Biochemist: The binder covers a helical surface of a Bacillales phosphoribosyl-ATP pyrophosphatase, where lysines and glutamates surround a small nonpolar patch.

The target sequence is MNELEQIIAKRDAERPEGSYTTYLFEKGVDKILKKVGEEAAEVIIAAKNRSHDELKWEAADLLYHLLVLLREQKLPLDAVLATLAERHAQKTEAAEQT

The starting design, an 86-residue minibinder, is GKSAKELIKEAKKAIEELEREVNEDEGDNESLRIFIEQAKFIAAFLADLDADDDEDDRRSARRIARKLKNNTKSQIRQLRARRAAQ

Backbone model:
Amino acid sequence: MNELEQIIAKRDAERPEGSYTTYLFEKGVDKILKKVGEEAAEVIIAAKNRSHDELKWEAADLLYHLLVLLREQKLPLDAVLATLAERHAQKTEAAEQT
Amino acid sequence: GKSAKELIKEAKKAIEELEREVNEDEGDNESLRIFIEQAKFIAAFLADLDADDDEDDRRSARRIARKLKNNTKSQIRQLRARRAAQ
């Protein structure tokens, strides 16, 4: 995930012609948001098909577009991962107190 | 082939048919009920996507609508097969 974030950041800084990532950044946030919605829909459909191969591809596409969105919003991936780690610690603490 | 609008209509009809089949079935169908609500949301999203001026958005709406329709019809067939085997 961090390596992919760095690749996307490089694509944002360099904006190489013909790159799909460049196209997304040039189109802007609304296009990126539409792609996130599209990939989420495909993940749902692929999971109901119980197709491991299809789900693998669609999950990868969803993750990629989420990272593009985070970059466009200037929100580092590490901030998201820290939030997930905090939630896990809270759930573990609550479960131990029962 | 079929337009995004036609495929979205067909997907919506399949979702309604699946919902009728689930409502008439006495088995535990919680997972299918969750899928039905997600499929309704997806169909509405696809309709909005198809309304865009961007041809890439319309092409995606058509492609995903076909997948949604086909998957929903497959769920109907699987439910009917389970019911027939009882």
């Amino acid at each position: 995930m961090n390596e992919l974030e760095q690749i996307i950041a490089k694509r944002d800084a360099e904006r190489p012609e013909g790159s799909y990532t460049t196209y997304l950044f040039e189109k802007g946030v609304d296009k990126i948001l539409k792609k996130v919605g599209e990939e989420a829909a495909e993940v749902i459909i692929a999971a109901k098909n119980r197709s491991h191969d299809e789900l693998k591809w669609e999950a990868a596409d969803l993750l990629y577009h989420l990272l593009v969105l985070l970059r466009e919003q200037k929100l580092p991936l590490d901030a998201v991962l820290a939030t997930l780690a905090e939630r896990h610690a809270q759930k573990t603490e609550a479960a131990e107190q029962t | 082939g079929k337009s995004a609008k036609e495929l979205i209509k067909e997907a919506k009809k399949a979702i309604e048919e699946l919902e009728r089949e689930v409502n008439e079935d006495e088995g535990d169908n919680e997972s299918l009920r969750i899928f039905i609500e997600q499929a309704k949301f997806i169909a509405a999203f696809l309709a909005d996507l198809d309304a865009d001026d961007d041809e890439d958005d319309r092409r995606s709406a058509r492609r995903i609508a076909r997948k949604l329709k086909n998957n929903t019809k497959s769920q109907i067939r699987q439910l009917r097969a389970r019911r027939a085997a009882q």

Structural biologist: All structures and binding effects here are model predictions, so experiments might show something different. Each candidate is compared with the template, the best design so far, and changes are always in the binder.

Biochemist: What happens with L49I and D54N?

Structural biologist: Leu49 in helix 2 rests against target Lys34 and Glu38, while loop residue Asp54 forms salt bridges with target Lys27 and Lys31. The pair is expected to hurt. Ile49 retains only Glu38, Asn54 has no lasting contact, and binder Asp56 trades target Lys31 for Tyr23. Removing a negative charge beside lysines may contribute.

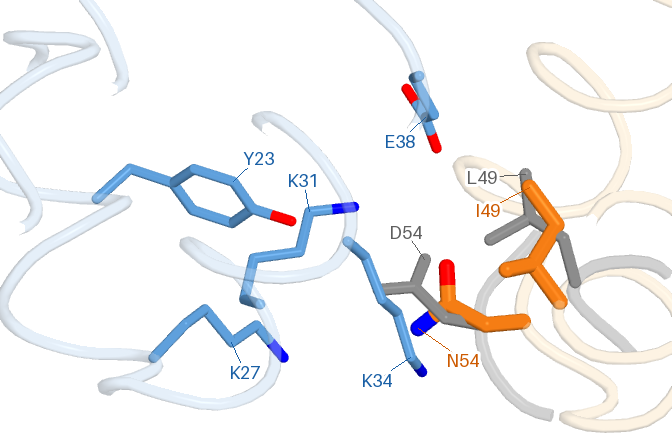
L49I and D54N near target Lys27, Lys31, Lys34 and Glu38, with old side chains gray, new ones orange and target residues blue. Here and below, any dashes link polar atoms that lie close in one sampled model; the description keeps to bonds found in a majority of the models.

Biochemist: And I42R with I64V?

Structural biologist: Ile42 in helix 2 lies on target Ala41 and Ile44, and Ile64 in helix 3 on target Glu38 and Glu42. This candidate is predicted to bind much more weakly, with no reliable placement. Arginine probably suits the nonpolar patch poorly, though the shorter valine could also matter.

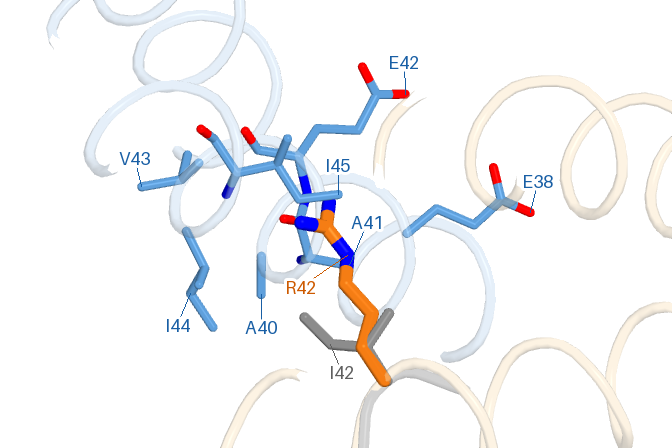
I42R laid onto the earlier design's pose, near target Ala41, Ile44 and Ile45.

Biochemist: How about A43V, L68I and N71T?

Structural biologist: Ala43 in helix 2 has no steady target contact. In helix 3, Leu68 touches target Ile45, while Asn71 touches Ile45 and hydrogen-bonds to target Asn49. Together they are expected to help, and all enter the template. Val43 stays off the target and Ile68 remains on Ile45. Thr71 keeps the hydrogen bond but leaves Ile45 for target Lys48, against which binder Gln75 now packs. Better packing there is plausible, though no single change can take the credit.

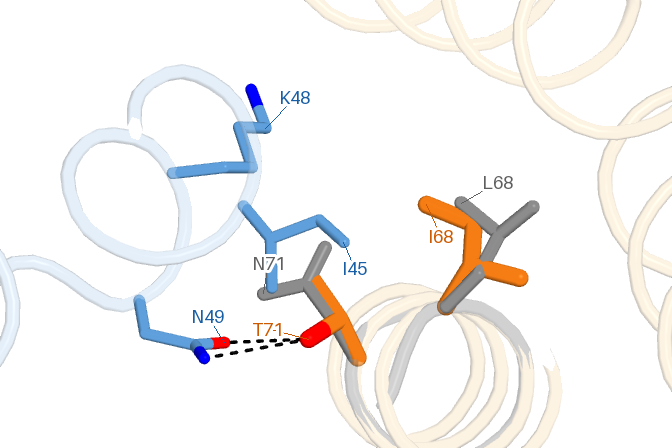
N71T and L68I beside target Ile45, Lys48 and Asn49.

Biochemist: What do F35M and Q38N do?

Structural biologist: Both are in helix 2, Phe35 against target Lys48 and Gln38 against target Ile44. Much weaker binding is predicted. Met35 still meets Lys48, but Asn38 only grazes Ile44, and binder Thr71 and Gln75 stop packing on Lys48. A flat ring may support the lysine's hydrocarbon stem better than flexible methionine.

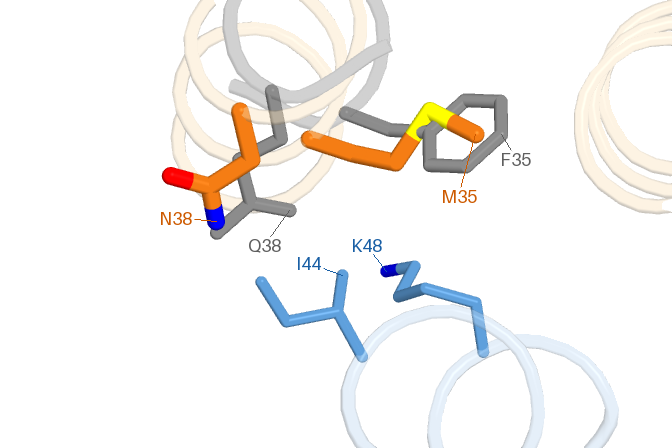
F35M and Q38N with target Ile44 and Lys48.

Biochemist: Where do D52S and R62H lead?

Structural biologist: Loop residue Asp52 makes a salt bridge with target Lys34, and Arg62 in helix 3 has no regular partner on the target. The candidate is predicted to bind more tightly and becomes the template. Ser52 merely brushes Lys34, His62 remains out of contact, and binder Gln38 loses its packing on target Ile44. Binder Asp54 gains a hydrogen bond to target Tyr23, so perhaps this acidic loop settles better with less charge.

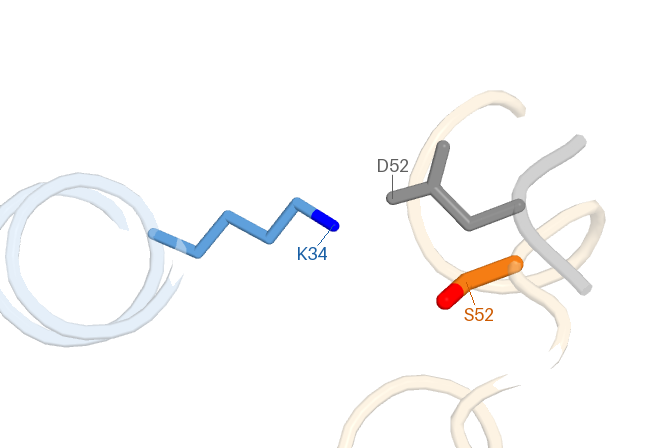
D52S next to target Lys34.

Biochemist: What about E24R, I34S and T71L?

Structural biologist: Glu24 in helix 1 and Ile34 in helix 2 make no steady target contact, whereas Thr71 touches target Lys48 and hydrogen-bonds to Asn49. These are expected to hurt badly. Leu71 packs against Ile45 and Lys48 but abandons Asn49. Binder Ser31 loses its hydrogen bond to Lys48, and binder Lys67 its salt bridge to target Glu58. Leucine may be too large, or Ser34 may destabilize the binder itself.

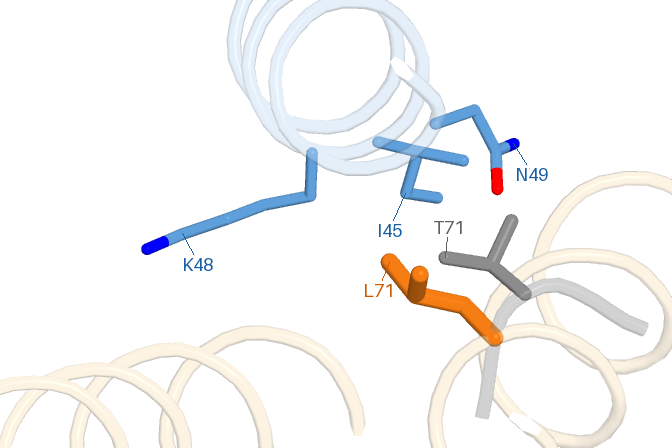
T71L among target Ile45, Lys48 and Asn49.

Biochemist: And L32R plus I68F?

Structural biologist: Leu32 in helix 2 just reaches target Lys48, and Ile68 sits on target Ile45. The prediction is weaker binding. Arg32 makes no lasting contact, and although Phe68 stays on Ile45, binder Thr71 and Gln75 no longer pack on Lys48. The bulkier ring might displace that end of helix 3.

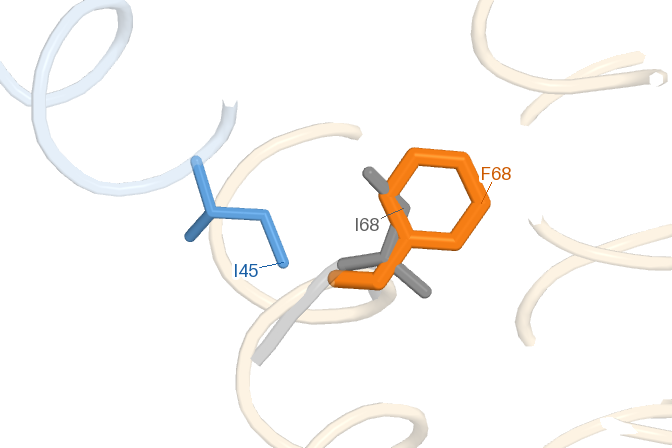
I68F against target Ile45.

Biochemist: How do R63H and T71F fare?

Structural biologist: Arg63 in helix 3 pairs with target Glu42, despite lying near the like-charged Lys35, and Thr71 meets target Lys48 and Asn49. The combination is expected to hurt considerably. His63 scarcely reaches Glu42, Phe71 keeps only Lys48, and binder Lys67 lets go of target Glu58. Weaker charge pairing and crowding at position 71 could both contribute.

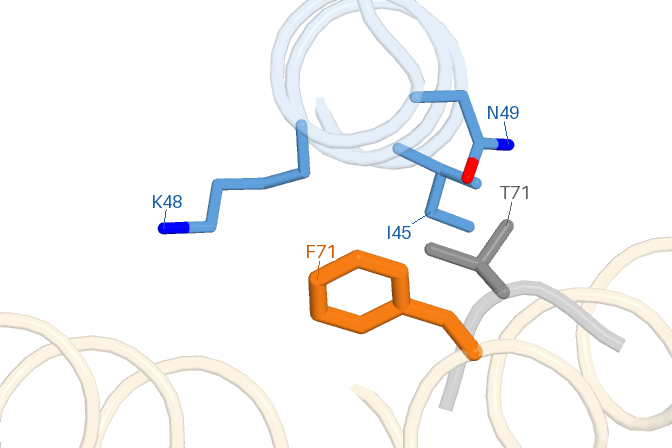
T71F with target Ile45, Lys48 and Asn49.

Biochemist: What comes of D56L, I64K and Q75E?

Structural biologist: All lie in helix 3. Asp56 pairs with target Lys31, Ile64 rests on target Glu38 and Glu42, and Gln75 on target Lys48. Predicted binding is far weaker, and the binder finds no dependable position. Lysine might seem suited to glutamates, but isoleucine probably supplies packing against their stems. Losing the Asp56 charge is another possible cause.

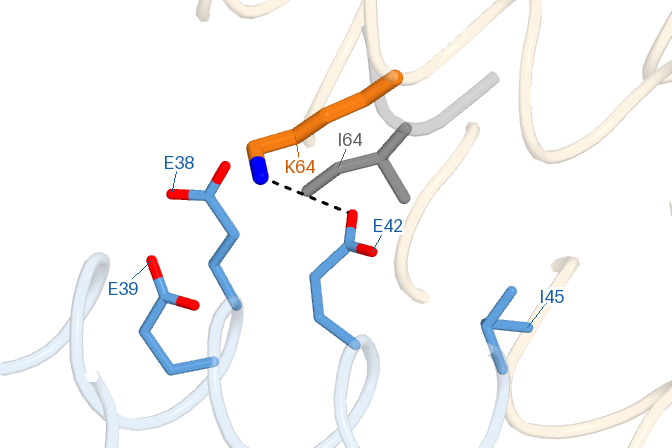
I64K near target Glu38, Glu42 and Ile45.

Biochemist: And E37P, E55P and T71V?

Structural biologist: Glu37 in helix 2 and Glu55 in helix 3 have no steady target partners, while Thr71 touches target Lys48 and hydrogen-bonds to Asn49. Binding is predicted to be about the same, so the template stays. Neither proline engages the target, and Val71 packs on Ile45, Lys48 and Asn49 without the hydrogen bond. Valine resembles threonine in shape, suggesting that compactness matters more here than the hydroxyl.

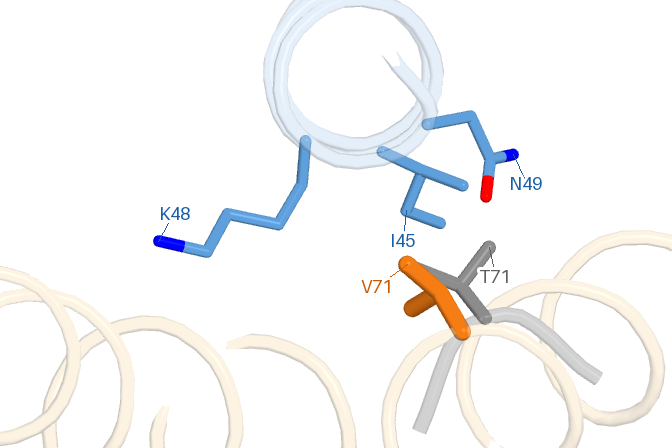
T71V beside target Ile45, Lys48 and Asn49.

Biochemist: What about I64N with Q75M?

Structural biologist: Ile64 covers target Glu38 and Glu42, and Gln75 leans on target Lys48. This candidate is predicted to bind far more weakly, and its docking is uncertain. Valine, lysine and asparagine at position 64 all accompany such losses, pointing to a need for isoleucine's nonpolar bulk, although none appears alone.

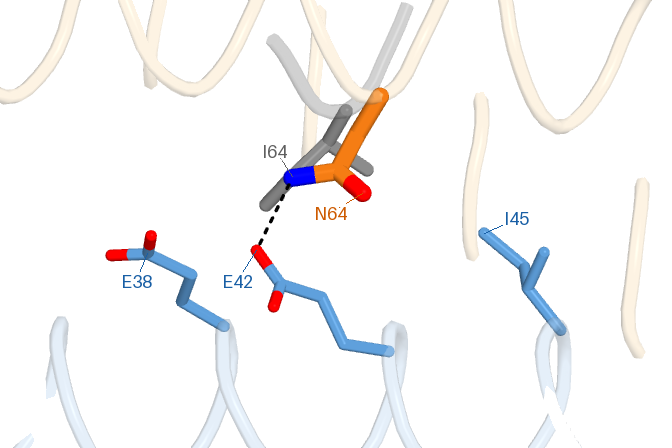
I64N near target Glu38, Glu42 and Ile45.

Biochemist: How does the binder take I42N, S52N and S60A?

Structural biologist: Ile42 rests on target Ala41, Ser52 skims target Lys34, and Ser60 in helix 3 hydrogen-bonds to target Glu38. The set is expected to hurt greatly, and no convincing complex emerges. Like arginine, asparagine puts a polar group on the nonpolar patch, while alanine cannot make serine's hydrogen bond. Either might be responsible.

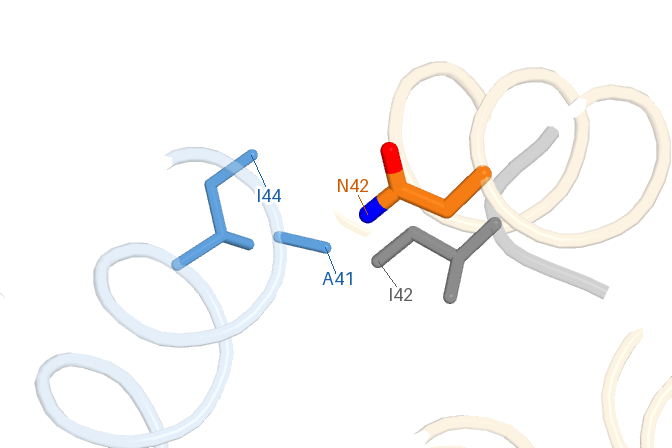
I42N by target Ala41 and Ile44.

Biochemist: What follows from D48S and T72I?

Structural biologist: Neither Asp48 in helix 2 nor Thr72 in helix 3 touches the target consistently. Tighter binding is predicted, and both changes join the template. The new residues also lack target contacts, though binder Ile42 regains packing on target Ile44. The contacts offer little explanation, and the effect may act through the binder's own fold.

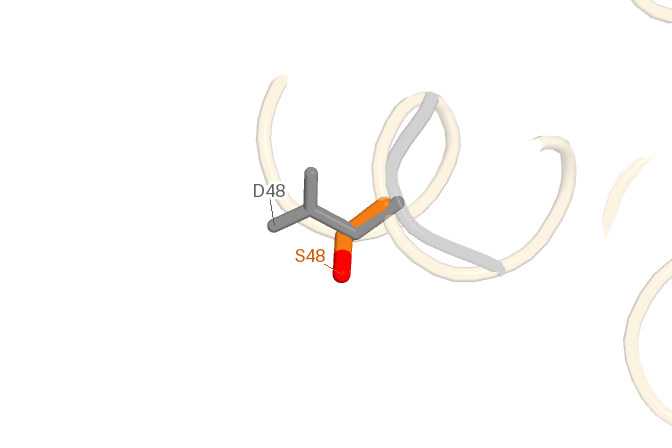
D48S, with no target residue close enough to be drawn.

Biochemist: And F45Y, D54Y and S60R?

Structural biologist: Phe45 in helix 2 lies across target Lys34, Gly37 and Glu38. Asp54 engages target Tyr23, Lys27 and Lys31, and Ser60 bonds to Glu38. The candidate is predicted to bind much more weakly, without a trustworthy binding arrangement. Glycine leaves room for a ring, but perhaps not for an added hydroxyl. Tyr54 also removes a charge that complements the lysines, and Arg60 adds bulk.

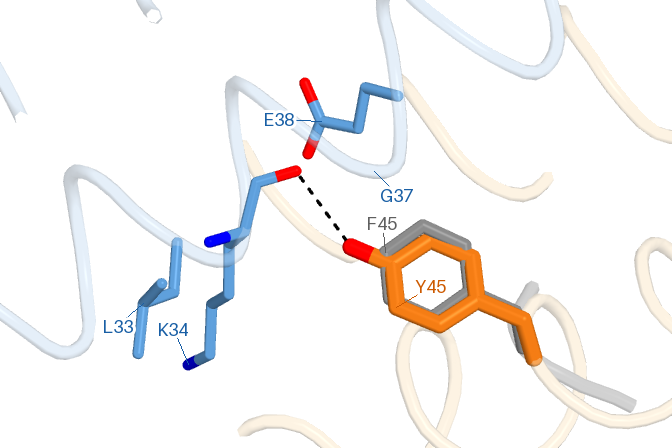
F45Y against target Leu33, Lys34, Gly37 and Glu38.

Biochemist: What do F35L and D54E bring?

Structural biologist: Phe35 packs on target Lys48, and Asp54 links target Tyr23, Lys27 and Lys31. They are expected to hurt substantially. Glu54 retains only Lys27, with binder Asp56 taking over Tyr23. Leu35 still touches Lys48, but binder Thr71 and Gln75 lose that packing, as in the methionine candidate. Both aspartate's length and phenylalanine's shape may matter.

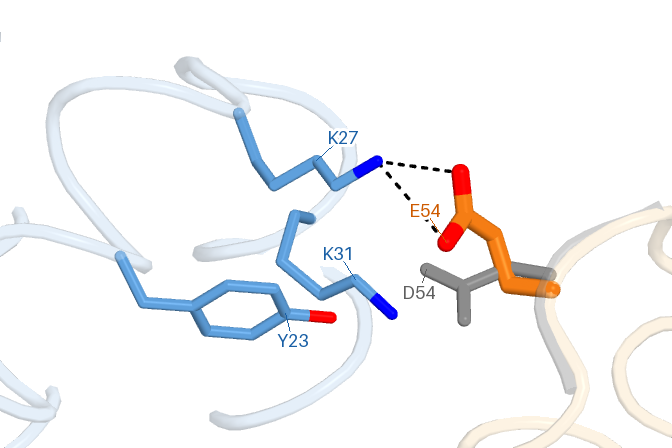
D54E with target Tyr23, Lys27 and Lys31.

Biochemist: How about F35W, D57L and T71V?

Structural biologist: Phe35 and Thr71 both contact target Lys48, and Thr71 also bonds to Asn49. Asp57 in helix 3 pairs with target Lys31 and Lys34, close to the like-charged Glu38. Far weaker binding is predicted, and the binder's placement is unresolved. Val71 appears tolerated earlier, so suspicion falls on the oversized tryptophan or the missing aspartate charge.

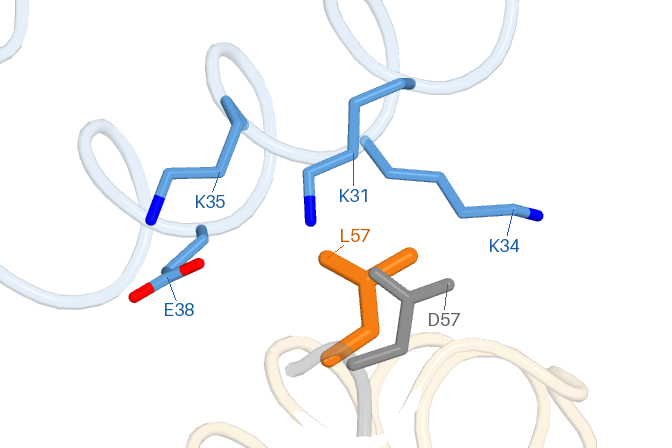
D57L near target Lys31, Lys34, Lys35 and Glu38.

Biochemist: And S48A with S60R?

Structural biologist: Ser48 has no stable target contact, and Ser60 packs on and hydrogen-bonds to target Glu38. The changes are expected to hurt. Ala48 stays clear, while Arg60 forms salt bridges with target Glu38, Glu39 and Glu42 but approaches the positive Lys35. Binder Ser31 also loses its hydrogen bond to target Lys48. Arginine's bulk and that repulsion may outweigh the new pairing.

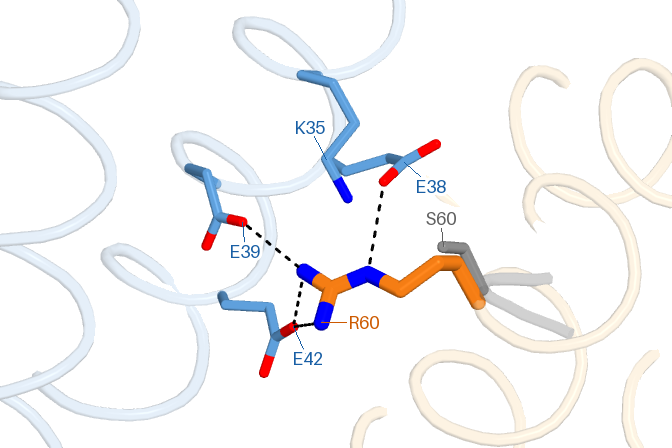
S60R among target Lys35, Glu38, Glu39 and Glu42.

Biochemist: Which design comes out best?

Structural biologist: The template carrying A43V, D48S, D52S, R62H, L68I, N71T and T72I. It is predicted to bind much more tightly than the start, with a confidently modelled interface.

Its sequence is GKSAKELIKEAKKAIEELEREVNEDEGDNESLRIFIEQAKFIVAFLASLDASDDEDDRRSAHRIARKIKNTIKSQIRQLRARRAAQ

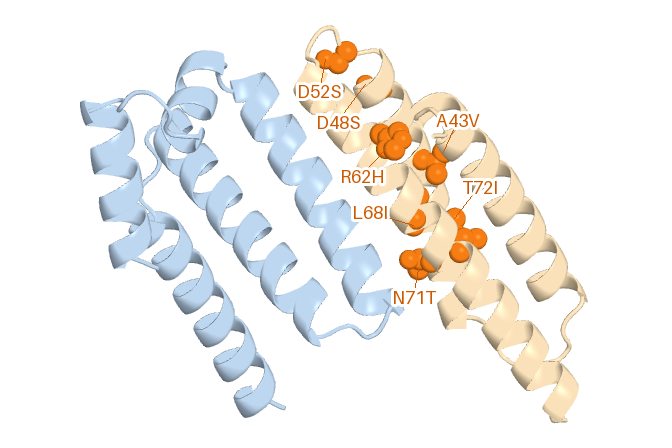
The whole final complex, with the target pale blue, the binder pale orange and side chains that differ from the start as orange spheres.

Biochemist: So what does this target want from a binder?

Structural biologist: The predictions favor a fitted nonpolar center, with binder Ile42 on target Ala41 and Ile44, Phe45 over Gly37, Leu49 and Ile64 against the stems of charged residues, and Ile68 on Ile45. Around target Lys48 and Asn49, they favor binder Ser31, Phe35 and Gln75, plus compact threonine or valine at position 71.

Charges should complement their surroundings. Binder Asp54, Asp56 and Asp57 face the target's Lys27, Lys31 and Lys34 cluster, while binder Arg63 and Lys67 meet target Glu42, and Lys67 also Glu58. A small serine at position 60 suits target Glu38.

Since changes always come in groups, individual preferences remain inferences. Still, the predictions argue against polar residues at binder positions 42 and 64, bulky ones at 60 and 71, and replacing Phe35 or Asp54. They also discourage chasing salt bridges for their own sake, since one improved candidate gives up such a bridge and a poorer one gains them.